Client: The target is NrdH-redoxin from Mycobacteriales: MTITVLTQPNCAACRWVTKSLDAEGLPYELRDVRDDPSAEDLLVGIYQRLRPGMHPQTPVTILEDHGIVFGPDIRSRLRELRQASAA

The starting nanobody, numbered sequentially along its chain, is: EVQLVESGGGVVQPGRSLRLSCAASGFLLKYTVMHWVRQAPGKGLEWIGNIHDDGPTNYNPSLKSLVTISRDDSTNTLYLQMNSLRAEDTAIYYCAKEKPGSFSSSFRELLMYWGKGTLVTVSS

Folding the sequences together gives this model.
Amino acid sequence: MTITVLTQPNCAACRWVTKSLDAEGLPYELRDVRDDPSAEDLLVGIYQRLRPGMHPQTPVTILEDHGIVFGPDIRSRLRELRQASAA
Amino acid sequence: EVQLVESGGGVVQPGRSLRLSCAASGFLLKYTVMHWVRQAPGKGLEWIGNIHDDGPTNYNPSLKSLVTISRDDSTNTLYLQMNSLRAEDTAIYYCAKEKPGSFSSSFRELLMYWGKGTLVTVSS
């Protein structure tokens, strides 16, 4: 599973996401929206398509085939995905 | 492994209703954007509609009064309800999974995984 986290500096919620992925032993790519214009465009585009009217915010975690997580609460998503895979 | 299997197609008389199913495995429907697309004999692909991960649906305006998309998260199954079927609704019907993080305006580029399709023939 390819995991991408759209992040920015001084983002406590972003650090919570990476800490949670590290605890699960899951590899991921960080893309900083302040340093990477294509990552910023991706963040804006994801919000425009999936959450129109909301102001784009980091973190956003892209879980390849398993959808997108907005905000810091990735642990419940990871738990549900593990349970569905095991069943 | 992502798999999509459509079912429920067959021969049906004009004016009747039909519900198609799409059984999904390898991912959870509740966290994805899913689409229904059809292809009539000798024609290009026609977008029917979608259902977003948070529930909202969007429909091709030409079909909106005839179709309803729904899903059952407990069985991981997507549905297409079709009413008042006409001969022009004869087509292969596909369910398709959207690629996360894409913002293409073309549904062909948005849709990463497709089922094999189920044939609906509307004939008197």
């Amino acid at each position: 599973m390819t995991i991408t986290v759209l992040t920015q500096p001084n983002c406590a919620a972003c650090r919570w996401v990476t800490k949670s992925l590290d605890a699960e032993g899951l590899p991921y790519e960080l893309r900083d929206v302040r340093d990477d214009p294509s990552a910023e465009d991706l963040l804006v585009g994801i919000y425009q398509r999936l959450r129109p009217g909301m102001h784009p915010q980091t973190p956003v975690t892209i879980l390849e085939d398993h959808g997108i997580v907005f905000g810091p609460d990735i642990r419940s998503r990871l738990r549900e995905l593990r349970q569905a895979s095991a069943a | 492994e992502v798999q999509l299997v459509e079912s429920g197609g067959g021969v049906v008389q004009p004016g009747r209703s039909l519900r198609l199913s799409c059984a999904a495995s390898g991912f959870l429907l509740k966290y994805t954007v899913m689409h229904w697309v059809r292809q009539a004999p000798g024609k290009g692909l026609e977008w029917i509609g979608n259902i977003h991960d948070d529930g909202p649906t969007n429909y091709n305006p030409s079909l909106k009064s005839l179709v309803t998309i729904s899903r059952d998260d407990s069985t991981n199954t997507l549905y297409l309800q079709m009413n008042s079927l006409r001969a022009e609704d004869t087509a292969i019907y596909y369910c398709a999974k959207e690629k996360p993080g894409s913002f293409s305006s073309s549904f062909r580029e948005l849709l990463m995984y497709w089922g094999k399709g189920t044939l609906v023939t509307v004939s008197s």

Consultant: Every structure and outcome here is a computed prediction, not a measurement.

Client: One binder mutant has K to H at position 30, G to E at 101, F to Y at 103 and Y to F at 113. On the target, K30 pairs with E80, G101 grazes L42, I46 and I68, F103 contacts D41, L42 and G45, and Y113 hydrogen-bonds to D65. Does affinity improve?

Consultant: No, predicted affinity drops sharply, with no reliable pose. A charge beside hydrophobic residues may hurt, but no mutation is isolated. The start remains our reference.

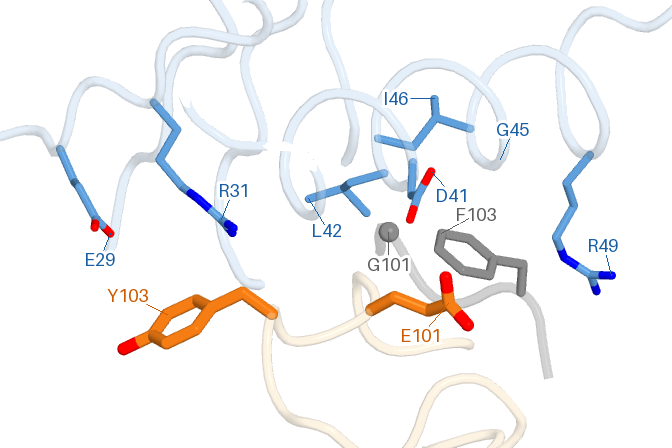
F to Y at 103 and G to E at 101, overlaid on the reference pose near target L42 and I46, with old side chains gray, new ones orange and target residues blue. In every panel, a dashed line is a polar contact in that particular model; the text follows the consensus of the predictions, so the two can differ.

Client: T32 brushes target D65. Does T to V at position 32 strengthen the hold?

Consultant: Yes, it strengthens predicted binding and becomes the reference. V32 grazes target D65, H66 and G67, and binder P100 gains target I62. A nonpolar side chain may settle better here.

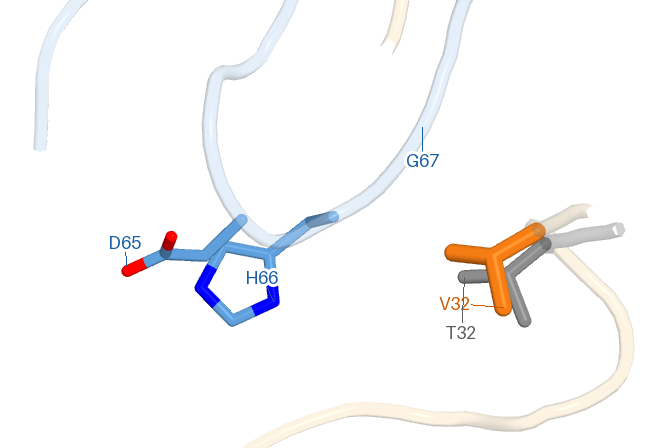
T to V at 32, beside target D65, H66 and G67.

Client: Take G to L at position 26, D to Y at 54, P to Y at 100 and F to Y at 103. On the target, G26 grazes H66, D54 pairs with R51, P100 contacts I62, E64, G67 and I68, and F103 meets D41, L42 and G45. Is stronger binding likely?

Consultant: No, weaker binding is predicted. Y54 touches R51 without a salt bridge, Y100 trades I62 and E64 for target L50, and Y103 loses D41. Any of these could contribute.

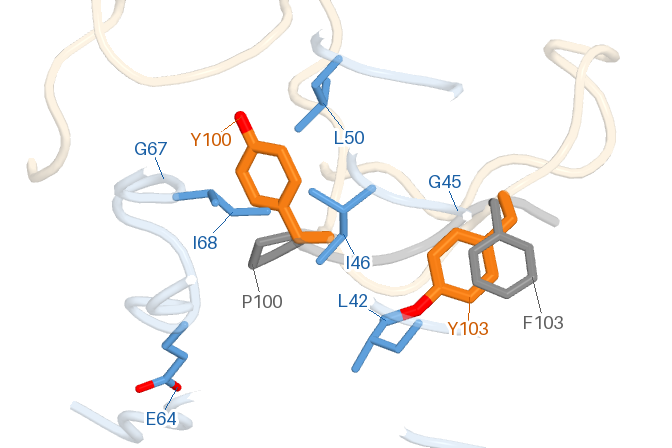
P to Y at 100 and F to Y at 103, near target L42, L50 and I68.

Client: S106 has no stable target contact. Identify the impact of S to D at position 106.

Consultant: Predicted binding strength increases, so D106 joins the reference. It makes no lasting contact either, but binder V32 now packs against target H66, and binder F103 against target I46. The effect may be indirect, through CDR3's shape.

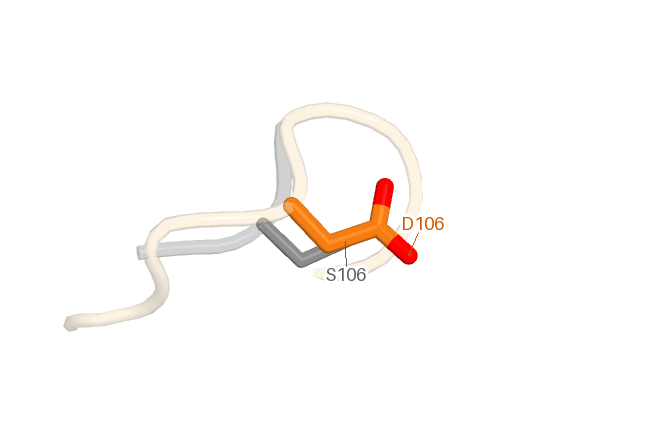
S to D at 106, with no target residue close enough to draw.

Client: Consider H to Q at position 52, E to D at 98, G to H at 101 and S to G at 102. H52, E98 and S102 meet target R49, while G101 grazes target L42, I46 and I68. Does affinity improve?

Consultant: No, computed affinity drops steeply. D98 keeps a salt bridge to R49 and H101 contacts target L42, I46 and I62, but binder P100 loses target E64 and G67. Bulk at 101 may displace the loop, though the mutations are not separated.

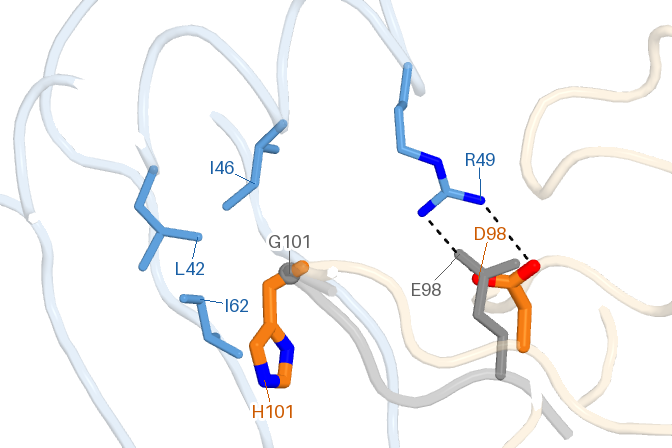
G to H at 101 and E to D at 98, near target L42, I46 and R49.

Client: F103 rests against target L42, G45 and I46. Does F to T at position 103 strengthen the hold?

Consultant: No, modelled binding gets weaker. T103 reaches only G45, probably covering too little of this hydrophobic helix face.

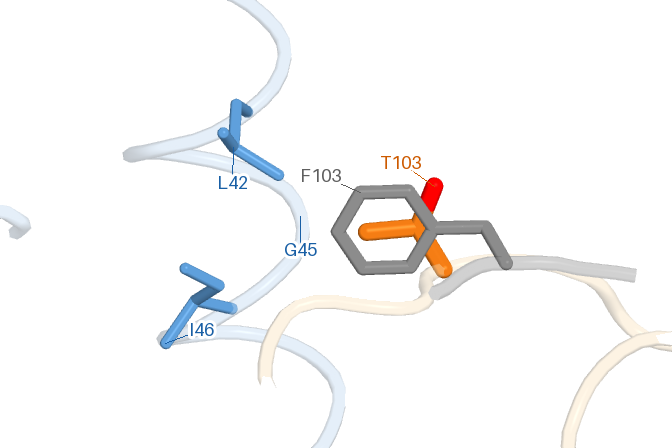
F to T at 103, beside target L42, G45 and I46.

Client: Y113 hydrogen-bonds to target D65. Is Y to G at position 113 likely to strengthen binding?

Consultant: No, it is expected to weaken it. Glycine loses that contact and may loosen the base of CDR3.

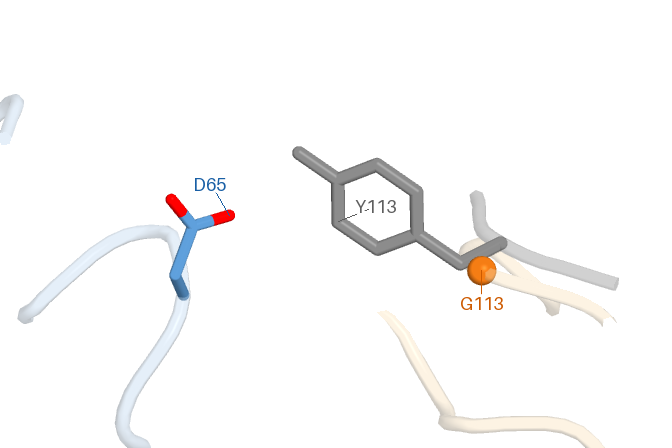
Y to G at 113, beside target D65.

Client: Y31 lies against target R77 and E80, hydrogen-bonding to the latter. Identify the impact of Y to S at position 31.

Consultant: Predicted binding strength decreases greatly, and no dependable pose emerges. Serine is presumably too small to replace the ring's packing.

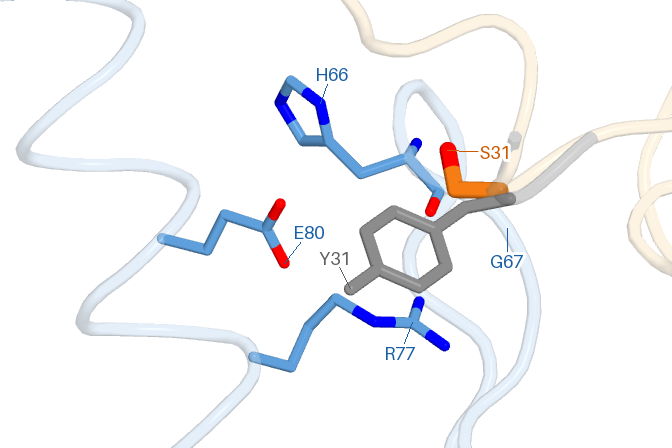
Y to S at 31, overlaid on the reference pose near target R77 and E80.

Client: D53 forms a salt bridge with target R51. Can you tell me whether D to Y at position 53 improves affinity?

Consultant: No, predicted affinity drops sharply. The pose is uncertain, but losing the charge pair is a plausible cause.

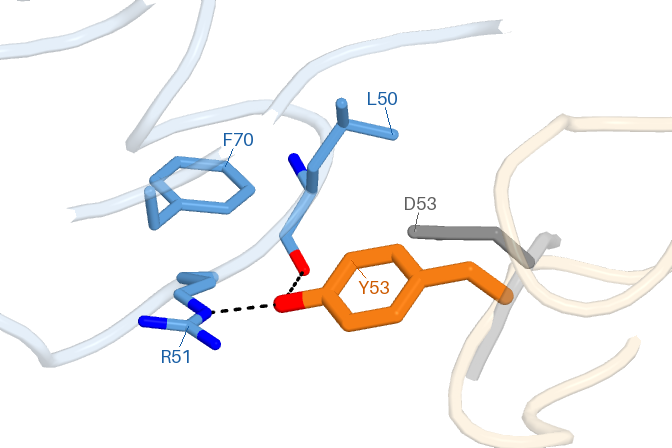
D to Y at 53, near target L50, R51 and F70.

Client: E98 pairs with target R49. Does E to Y at position 98 strengthen the hold?

Consultant: No, modelled binding gets much weaker, with no trustworthy pose. That arginine probably needs an acidic partner.

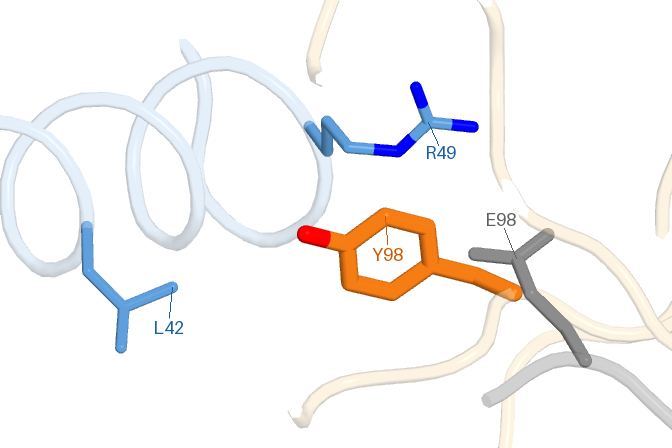
E to Y at 98, near target L42 and R49.

Client: G26 only brushes target H66. Is G to D at position 26 likely to strengthen binding?

Consultant: No, far weaker binding is predicted, without a settled pose. So faint a contact doesn't explain this; perhaps CDR1 needs glycine's backbone freedom.

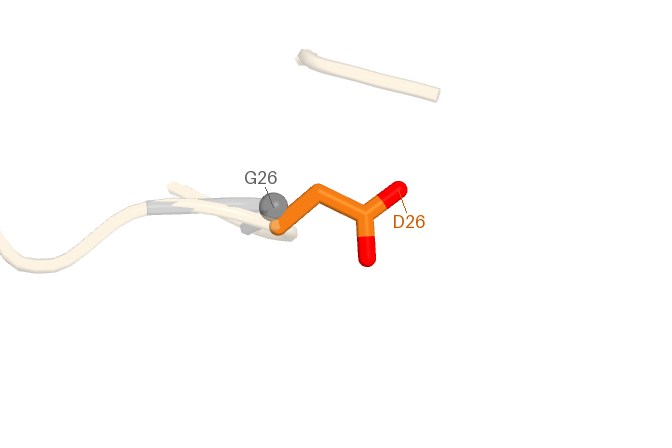
G to D at 26, overlaid on the reference pose with no target residue close enough to draw.

Client: Returning to Y31 and its contacts with target R77 and E80, identify the impact of Y to F at position 31.

Consultant: Computed binding strength is essentially unaffected, and the reference keeps Y31. F31 contacts both residues plus target L81, suggesting that the ring matters more than the hydroxyl's hydrogen bond.

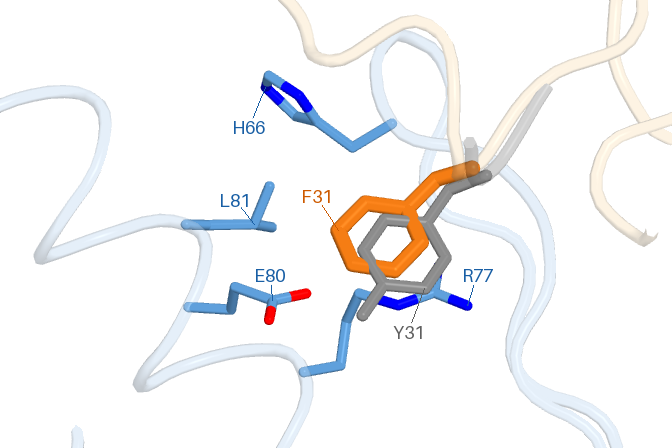
Y to F at 31, beside target R77, E80 and L81.

Client: Take F to M at position 27, N to D at 50, K to Q at 97 and Y to S at 113. On the target, F27 grazes D65 and H66, N50 grazes R49, and K97 and Y113 hydrogen-bond to E64's backbone and D65 respectively. Does affinity improve?

Consultant: No, predicted affinity drops. D50 gains a salt bridge to R49, Q97 bonds to D65's backbone, and S113 loses contact. Changes around D65 may outweigh the new charge pair.

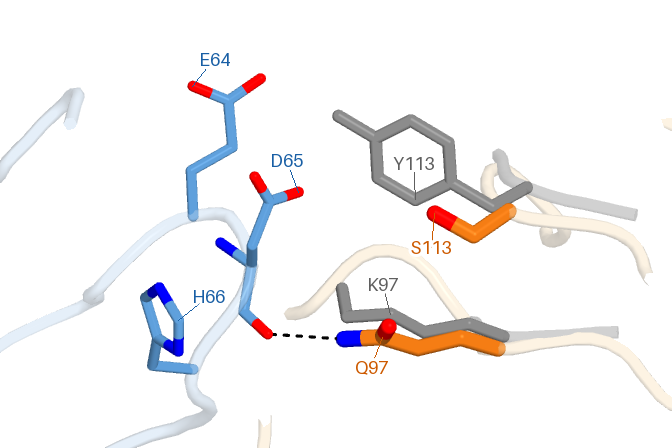
K to Q at 97 and Y to S at 113, near target E64, D65 and H66.

Client: Given F103's contacts with target L42, G45 and I46, does F to L at position 103 strengthen the hold?

Consultant: No, modelled binding stays roughly level, so F103 remains. Leucine keeps L42 and G45, apparently enough hydrophobic coverage.

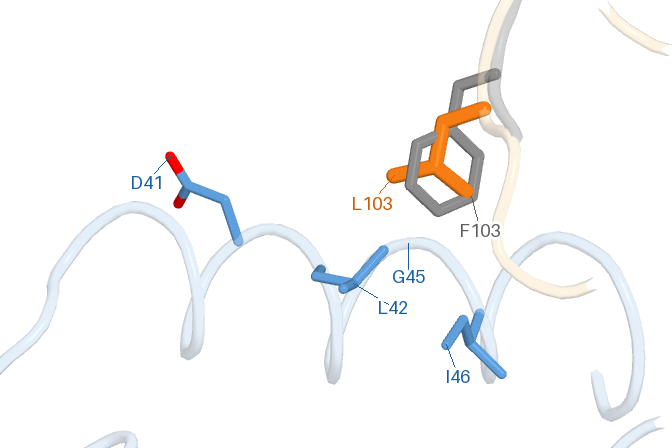
F to L at 103, beside target L42, G45 and I46.

Client: Is Y to D at position 113, replacing a hydrogen-bond partner of target D65, likely to strengthen binding?

Consultant: No, it is predicted to be about neutral, and Y113 stays. D113 puts a like charge near D65, so the contacts don't explain why it fares better than glycine.

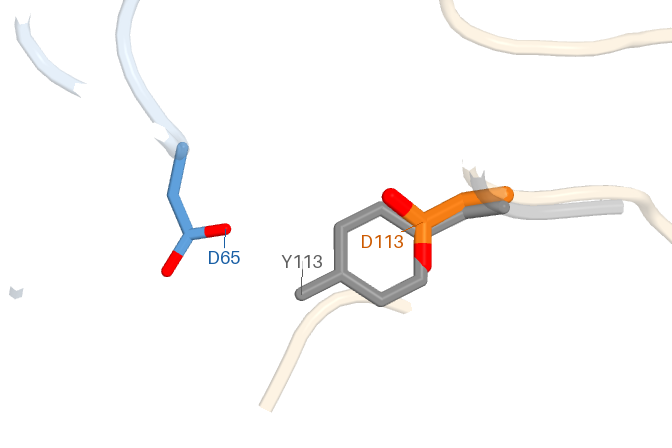
Y to D at 113, beside target D65.

Client: P100 nestles against target I62, E64, G67 and I68. Identify the impact of P to L at position 100.

Consultant: Predicted binding strength decreases. L100 keeps only G67 and I68. Proline's compact, rigid ring probably fits these strands better.

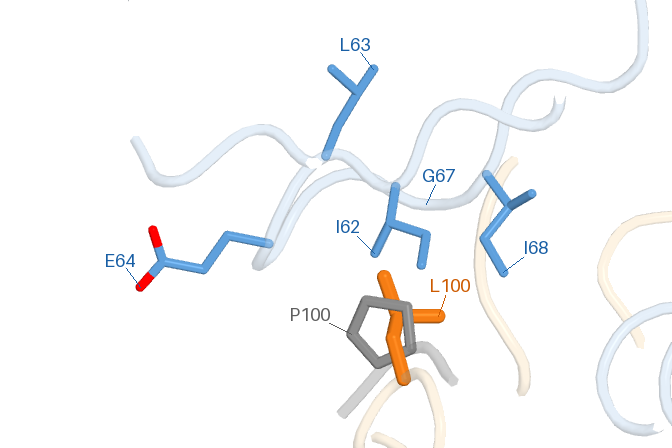
P to L at 100, near target I62, E64, G67 and I68.

Client: Consider D to I at position 53, K to A at 97, E to D at 98 and Y to F at 113. The originals engage target R51, E64, R49 and D65 respectively. Does affinity improve?

Consultant: No, computed affinity drops heavily, leaving no credible pose. Losing the R51 salt bridge could again contribute, though all four mutations are suspects.

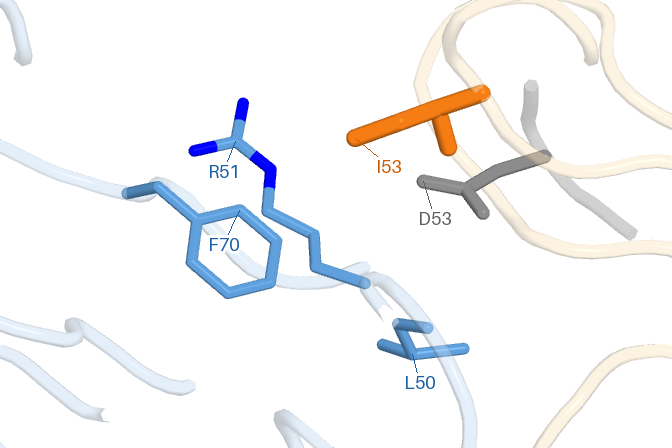
D to I at 53, near target L50, R51 and F70.

Client: Take P to T at position 56, S to A at 102, F to T at 103 and M to D at 112. On the target, P56 has no stable contact, S102 grazes R49, F103 covers L42, G45 and I46, and M112 meets E64. Does this strengthen the hold?

Consultant: Yes, it strengthens predicted binding and becomes the reference. Binder Y113 gains packing against target D65, yet D112 sits near that like charge, T103 reaches only G45, and binder D54 loses target R51. These contacts don't explain the gain, especially as T103 alone is unfavorable.

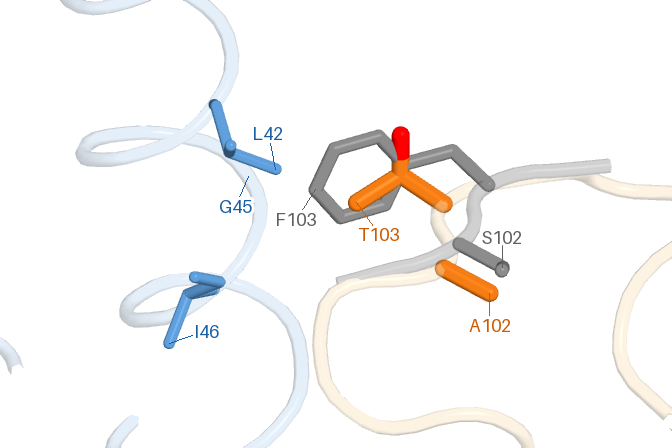
F to T at 103 and S to A at 102, near target L42, G45 and I46.

Client: Which design is best overall?

Consultant: That mutant, predicted to bind far better than the start. It carries V32, T56, A102, T103, D106 and D112: EVQLVESGGGVVQPGRSLRLSCAASGFLLKYVVMHWVRQAPGKGLEWIGNIHDDGTTNYNPSLKSLVTISRDDSTNTLYLQMNSLRAEDTAIYYCAKEKPGATSSDFRELLDYWGKGTLVTVSS

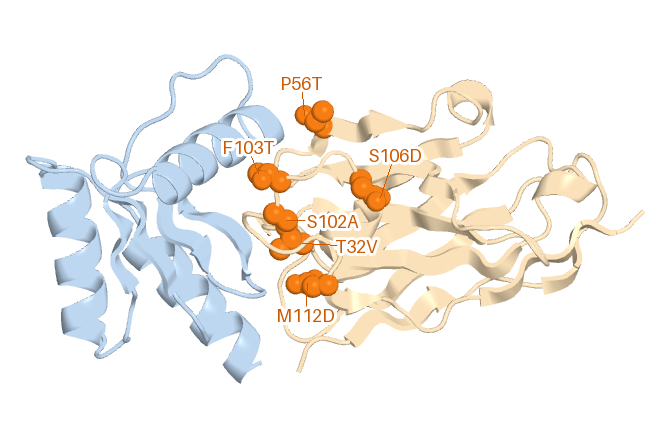
The final complex, with the target pale blue, the binder pale orange and side chains differing from the start as orange spheres.

Client: What does this target want from a binder?

Consultant: The predictions favor acidic residues at binder positions 53 and 98, facing target R51 and R49, an aromatic ring at 31 against target R77 and E80, and proline at 100 against target G67 and I68. Binder L28 and K30 also meet the target's E80 helix, and binder K97 meets target D65, though their contributions are not isolated. V32 and D106 each help, while T56, A102 and D112 are supported only as a group with T103. Outside that group, position 103 prefers phenylalanine or leucine to threonine.

The predictions argue against removing the acid at 53 or 98, shrinking 31 to serine, enlarging 100, or placing aspartate at 26 or glycine at 113. Bulk at 101 also looks risky, although that evidence comes only from combined mutations.